Client: The target is PTS sugar transporter subunit IIA from Selenomonadaceae: MVRKELVLAGTELDSREAVIDYVATAADGAGLLASKDEFVEAVYRREEEISTSIGHGIAIPHGKTDAVKEAFMAFVSVKKPFCWDENSKDKILGVFLIGVPQSKADTLHLKAIAAISKRLINDDFRSELFACRNSEEAYRLLDEIDQGIK

The starting design is a 94-residue minibinder: MSKEKKYRAKKVLEIFDKILAILFSAYQRGVLTSEERKEIDNLIEEFRKYLDDDFYKMLKVVIYDFVDVIFDDFPEAKRLAKEVVLAIAEKIKQ

In silico complex, binder last:
């Protein structure tokens, strides 16, 4: 579910909203969304229930909606840490954005969140992820996570 | 990396895997039982000296999303279950 065109390392993006909009625009351009606006709304609706900032400078915003045609995981890292939301002191360096179709038996986003979280417990993985200078380096690390989601 | 740091990371992975196994089993059965909630609490107490704020942030998000899926067809039960899970996570942090 990891798409190479949705892995962006070392960006100048500086807010939650900028990251979400950029990735949603790219996913829409890649044909993964039936509706960009409905996907973004689903992501914010989930985020409003409880923040997806999971520590270690990482957030995992996600949307489960039929506006997603094909499940995907995107990753964006930023050059300068930013605050995830106005009520949080959490500084974010990396964002995993996940989109999955609505389904009664949908385990994909649970498996993705679990796989990402397990890798982030590993200090060496985090160091490698944030040391990536380009998207190709980051994509290779994320392919390992993607193989563990199935 | 010190031996203590590697050992701590191993212990954190151990408890996280155990909690995930409970959550996936609950998902497959469509219910998170009081016995399973107690088991999670007992695991956290056993491993407490290895756990930090980042782990609790991670666990809170993970449990919330599992509960959301487990009780998707039962909105009132979902709301109550989310409140109980979040209360357990707050108790664990203390």
């Amino acid at each position: 579910m990891v798409r190479k065109e949705l892995v962006l390392a070392g960006t100048e993006l500086d807010s939650r909203e900028a990251v979400i909009d950029y990735v949603a625009t790219a996913a829409d351009g890649a044909g993964l969304l039936a509706s960009k606006d409905e996907f973004v709304e689903a992501v914010y609706r989930r985020e409003e229930e409880i923040s997806t900032s999971i520590g270690h400078g990482i957030a995992i915003p996600h949307g489960k909606t039929d506006a997603v045609k094909e499940a995907f995981m995107a990753f964006v890292s930023v050059k300068k840490p930013f605050c995830w939301d106005e009520n949080s002191k959490d500084k974010i360096l990396g964002v995993f954005l996940i989109g999955v179709p609505q389904s009664k038996a949908d385990t994909l986003h649970l498996k993705a969140i679990a796989a990402i979280s397990k890798r982030l417990i590993n200090d060496d993985f985090r160091s490698e992820l944030f040391a990536c200078r380009n998207s190709e380096e980051a994509y290779r690390l994320l392919d390992e996570i993607d193989q563990g989601i199935k | 990396m010190s031996k203590e740091k590697k050992y701590r990371a191993k212990k954190v992975l151990e408890i996280f895997d155990k909690i995930l196994a409970i959550l996936f089993s609950a998902y497959q059965r469509g219910v998170l039982t009081s016995e399973e909630r107690k088991e999670i609490d007992n695991l956290i107490e056993e491993f407490r000296k290895y756990l930090d704020d980042d782990f609790y942030k991670m666990l809170k998000v993970v449990i919330y999303d599992f509960v959301d899926v487990i009780f998707d067809d039962f909105p009132e039960a979902k709301r109550l279950a989310k409140e109980v899970v979040l209360a357990i996570a707050e108790k664990i942090k203390q």

Where does it sit?

Consultant: Binder helix 1 lies against a target helix bearing A114, K118 and I121. On binder helix 3, M58 and V61 cover target I54, D54 hydrogen-bonds to target H56, and D65 pairs with target R46 and H62. These structures and all the outcomes, however believable, are computed rather than measured.

Client: Call the best design so far the template. How does D54→G + V69→L + L86→K compare?

Consultant: It is far inferior by the score. Glycine gives up the hydrogen bond to target H56 and may loosen helix 3. Binder L69 adds target D106, while K86 loses a marginal touch on target I50. I suspect the glycine, but it isn't tested alone.

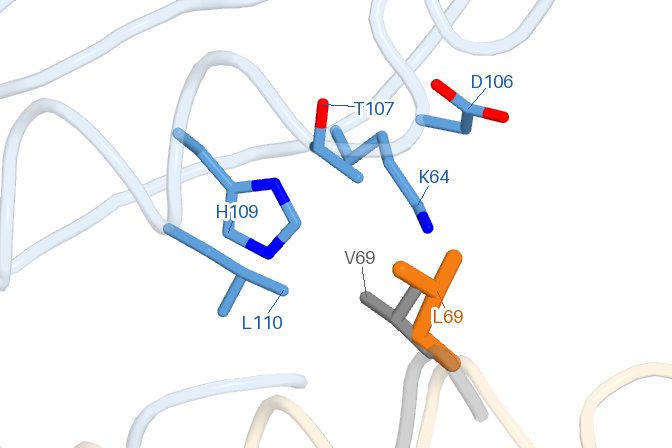
V69→L near target D106 and L110, with the old side chain gray, the new orange and target residues blue. Only one of the repeated predictions is pictured each time, with dashes for its possible hydrogen bonds; the text counts only contacts that most of the models share.

Client: What about M1→H + D65→Q + V69→L?

Consultant: This mutant also scores as far inferior, and the binder shifts. Neutral Q65 loses the salt bridge to target R46 and the hydrogen bond to H62, a plausible cause. However, H1 also leaves target D123, and L69 moves off target L110.

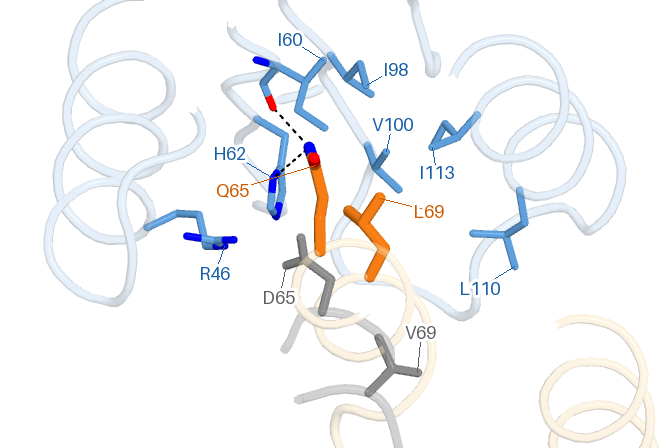
D65→Q + V69→L with target R46, I60, H62 and L110.

Client: And L80→S?

Consultant: It is superior by the score and becomes the template. Neither side chain at this helix 4 position touches the target consistently, so contacts don't explain the gain.

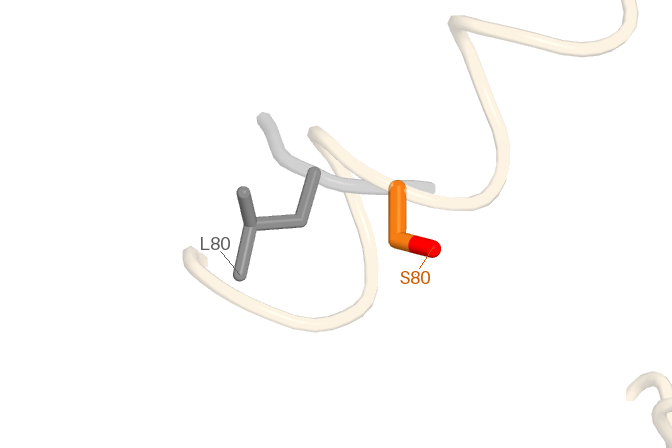
L80→S, with no target residue near enough to draw.

Client: D65→E + R79→K + K82→R?

Consultant: By the score, that is inferior. E65 keeps the links to target R46 and H62, R82 gains a salt bridge to target E49, and position 79 stays out of contact. Nothing there clearly accounts for the loss.

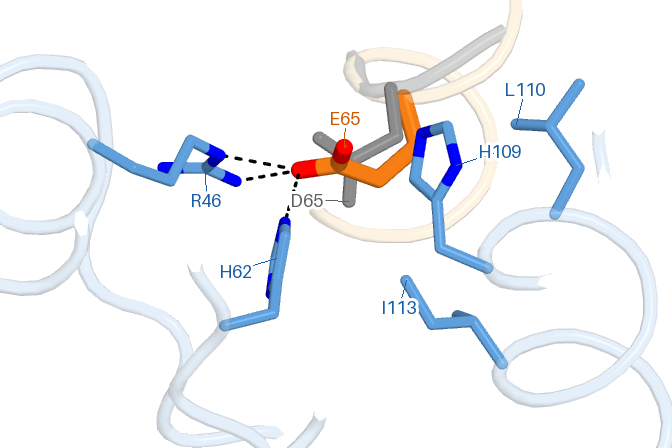
D65→E with target R46, H62 and I113.

Client: Y27→V + D52→S + K82→R?

Consultant: It scores about level, so the template stays. Valine loses the tyrosine's hydrogen bond to target T107, while R82 pairs with target E49, possibly compensating. Binder loop position 52 has no lasting contact either way.

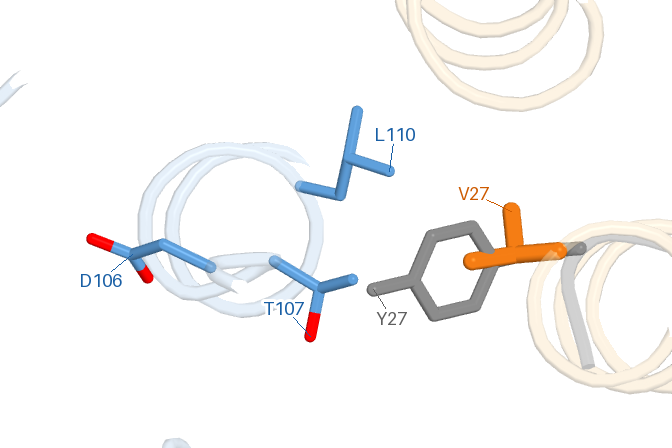
Y27→V beside target T107 and L110.

Client: What does M58→I do?

Consultant: It makes the design far inferior by the score. Methionine rests on target S117 and I121; isoleucine keeps I121 but trades S117 for I54. A flexible, unbranched chain probably fits this patch better than one branched near the backbone.

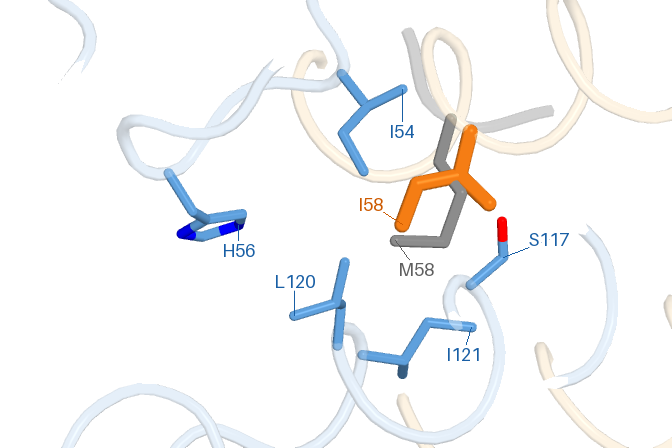
M58→I among target I54, S117 and I121.

Client: And V12→I + M58→I + D65→E?

Consultant: Again the score is far inferior. I12 still meets target I121, and E65 still holds target R46 and H62, but I58 exchanges target I121 for I54. Given its effect alone, M58→I is the likeliest cause.

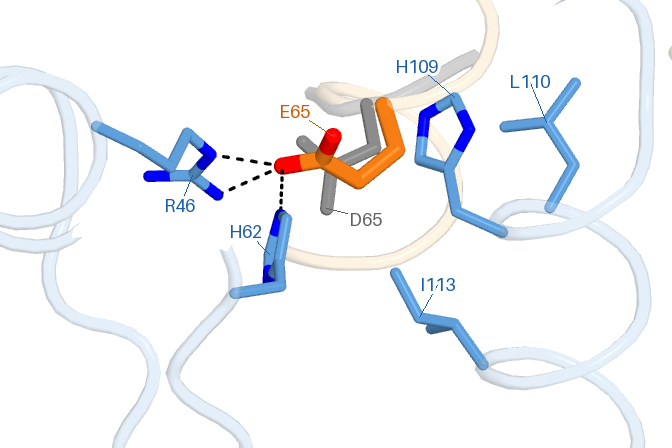
D65→E facing target R46 and H62.

Client: I15→L + K78→M + R79→K?

Consultant: This mutant is far superior by the score, and all three changes enter the template. None makes a lasting target contact, before or after, but the binder settles differently. Helix 1 loses contacts with target S117 and I121, binder F55 gains target H56 and I121, and helix 4 now lies along target K111 to D123. The effect may come through the binder's internal packing, and no single change can be credited.

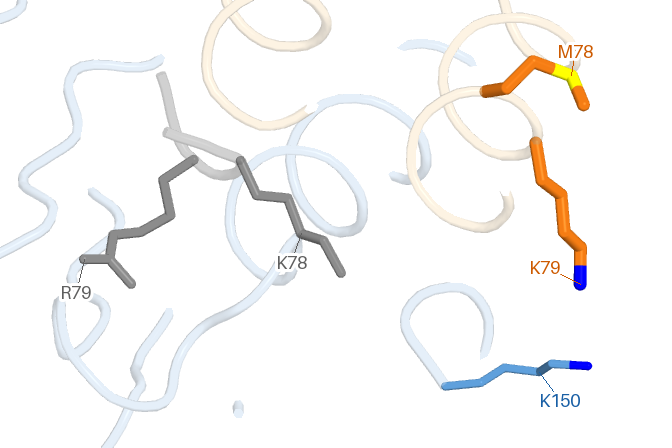
K78→M + R79→K near target K150, with the old binder overlaid on the new pose.

Client: How does A77→S fare?

Consultant: Far inferior, by the score. Alanine only grazes target T107 and L110; serine loses even that, the binder moves, and D54 loses its hydrogen bond to the backbone of target H56. A hydroxyl may disturb how helix 4 packs.

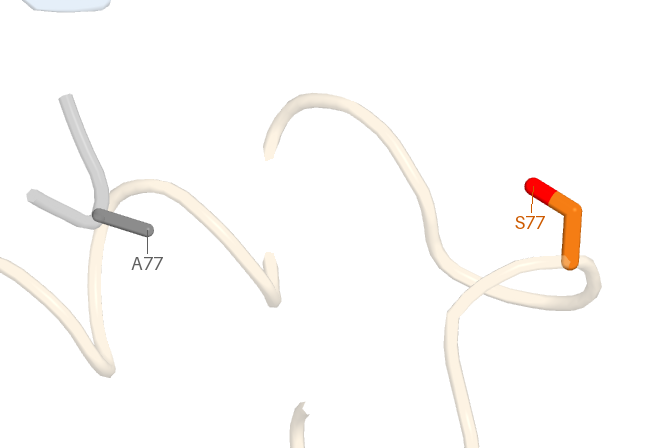
A77→S, with the old binder overlaid on the new pose and no target residue close enough to show.

Client: D65→E by itself?

Consultant: The score is essentially unchanged, so the template keeps D65. Glutamate retains target R46 and H62 and adds a hydrogen bond to H109, while binder D72 loses its salt bridge to target K64. Either acid appears to serve in this template.

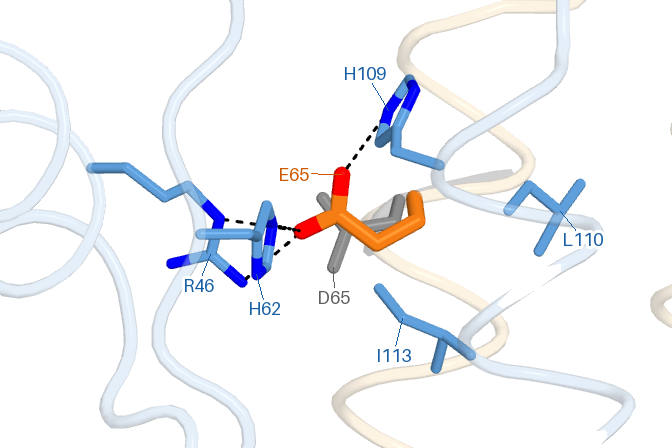
D65→E with target R46, H62 and H109.

Client: D65→N + D73→A + A77→L?

Consultant: That one scores as far inferior. N65 hydrogen-bonds to target R46 and H62 but cannot form the salt bridge. A73 loses a faint touch on target T107, the bulkier L77 presses on target T107 and L110, and binder D68 lets go of target K64 and H109. Lost charge, crowding or both could be responsible.

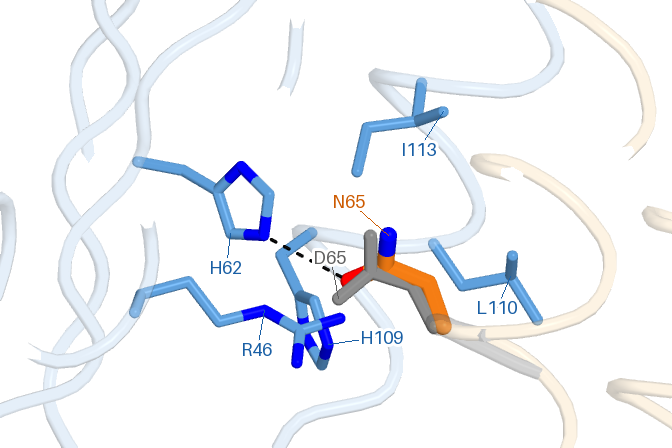
D65→N beside target R46 and H62.

Client: L15→I + S80→Y + A89→L?

Consultant: It roughly ties and isn't kept. Tyrosine extends serine's contact with target L110 to T107 and K111, but binder E76 loses its salt bridge to that lysine, perhaps an even trade. Binder positions 15 and 89 stay off the interface.

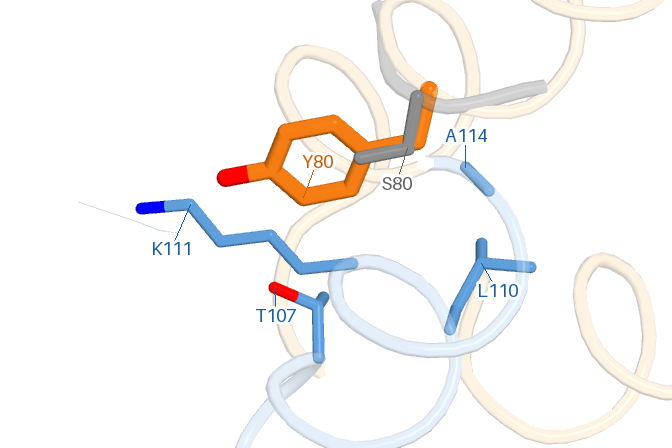
S80→Y against target T107, L110 and K111.

Client: D65→E + K79→R + S80→N?

Consultant: The score is comparable, and the template stands. E65 preserves the pairing with target R46, N80 reaches beyond target L110 to K111 and A114, and position 79 remains unengaged. Binder F66 loses target L110, which may offset the additions.

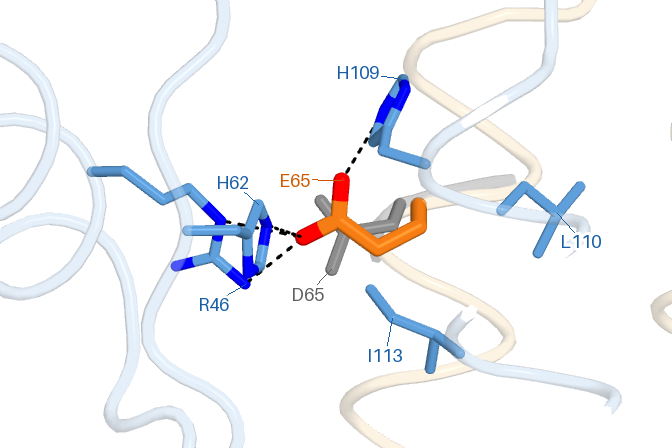
D65→E near target R46, H109 and L110.

Client: Y64→F?

Consultant: Neither superior nor inferior by the score, so Y64 stays. The ring still lies on target R46, E49 and I50, and the lost hydrogen bond to E49 seems dispensable.

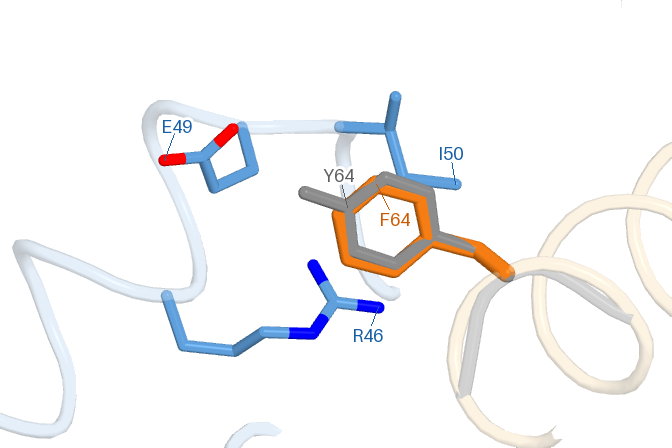
Y64→F over target R46, E49 and I50.

Client: Y64→T + A87→S + I88→V?

Consultant: This is also about even and isn't adopted. Threonine keeps target E49 and I50 but loses R46 and the hydrogen bond, suggesting that the ring is optional too. Position 87 still skims target K118 and I121, and V88 retains the contact with I121.

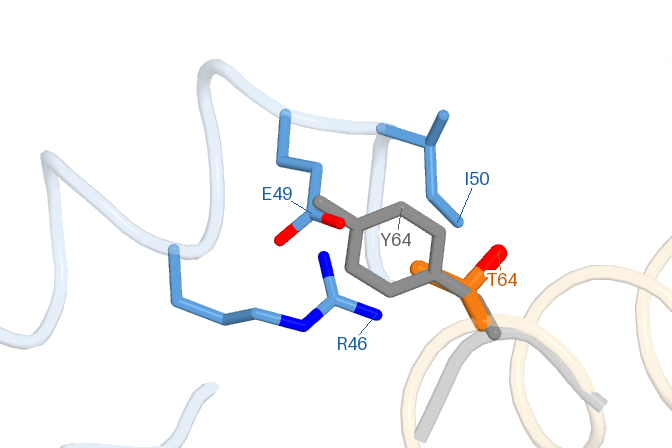
Y64→T with target R46, E49 and I50.

Client: What about K60→R?

Consultant: The score hardly moves, and lysine stays. Both long, positive side chains lean on target I50, presumably through their hydrocarbon stems.

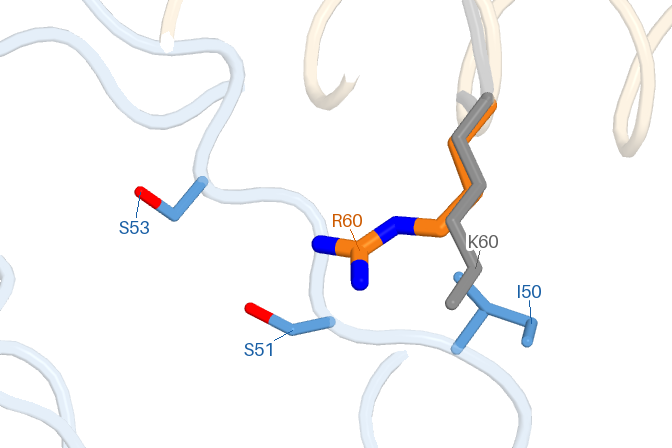
K60→R beside target I50, S51 and S53.

Client: K6→E + D68→L + S80→L?

Consultant: It scores on a par with the template, which remains. L68 forfeits a salt bridge to target K64 and a hydrogen bond to H109, while L80 adds target K111 and A114. Binder position 6 has no steady partner. Either the effects cancel or those polar links matter little.

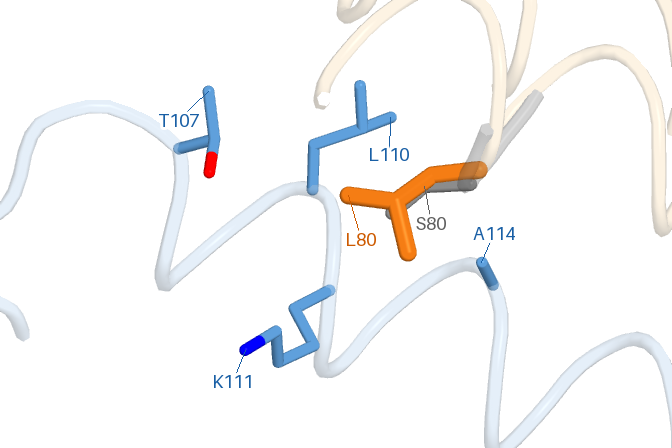
S80→L near target L110, K111 and A114.

Client: D54→H + K60→F + F66→Y?

Consultant: By the score it is far inferior, and the binder repositions. H54 loses the backbone hydrogen bond to target H56, F60 leaves target I50, and Y66 stays on target L110. Both mutants that replace D54 fare badly, which implicates it without isolating it.

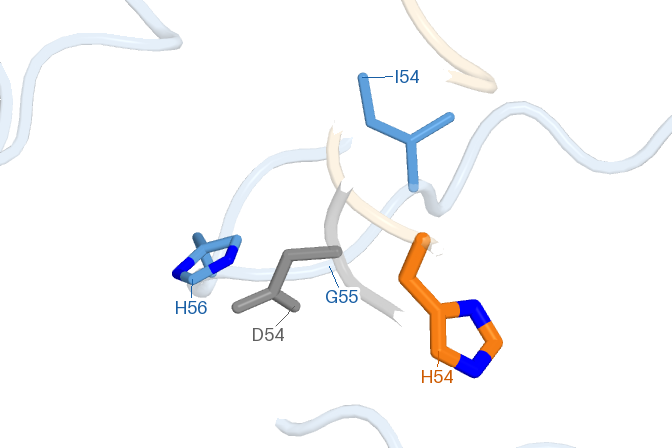
D54→H beside target I54, G55 and H56.

Client: Which design is best overall?

Consultant: The one carrying I15→L + K78→M + R79→K + L80→S, far superior to the start by the score and with a confidently predicted interface: MSKEKKYRAKKVLELFDKILAILFSAYQRGVLTSEERKEIDNLIEEFRKYLDDDFYKMLKVVIYDFVDVIFDDFPEAMKSAKEVVLAIAEKIKQ

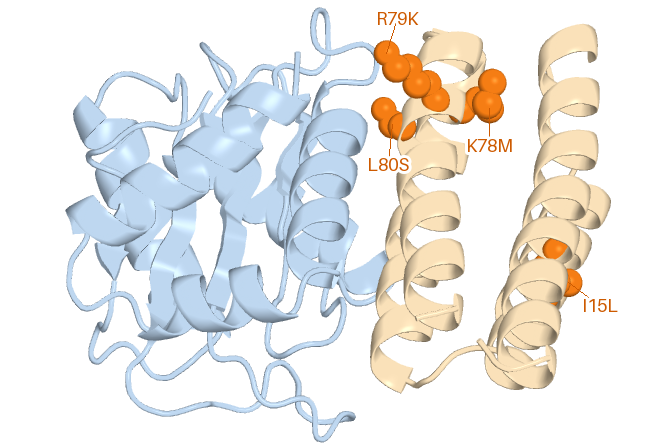
The final complex, with the target pale blue, the binder pale orange and side chains that differ from the start as orange spheres.

Client: So what does this target want from a binder?

Consultant: The predictions favor a nonpolar center bordered by charge pairs. Binder F55, M58, V61 and I88 cover the patch around target I54 and I121, while F66 and V69 meet target L110. Methionine at 58 has direct support over isoleucine, though from before the binder resettles. Combined changes point to aspartate at 54 for the backbone of target H56, and an acid at 65 for target R46 and H62. On helix 4, E76, E83 and K91 pair with target K111, K118 and D123 respectively, although no mutant replaces them.

Binder positions 64 and 80 appear tolerant in this arrangement, and 60 accepts lysine or arginine. The predictions argue against isoleucine at 58, serine at 77 and, less certainly, leucine at 77, neutral amides at 65 or replacing D54. Extra contacts alone promise little, since both gains come from positions with no steady target contact when changed.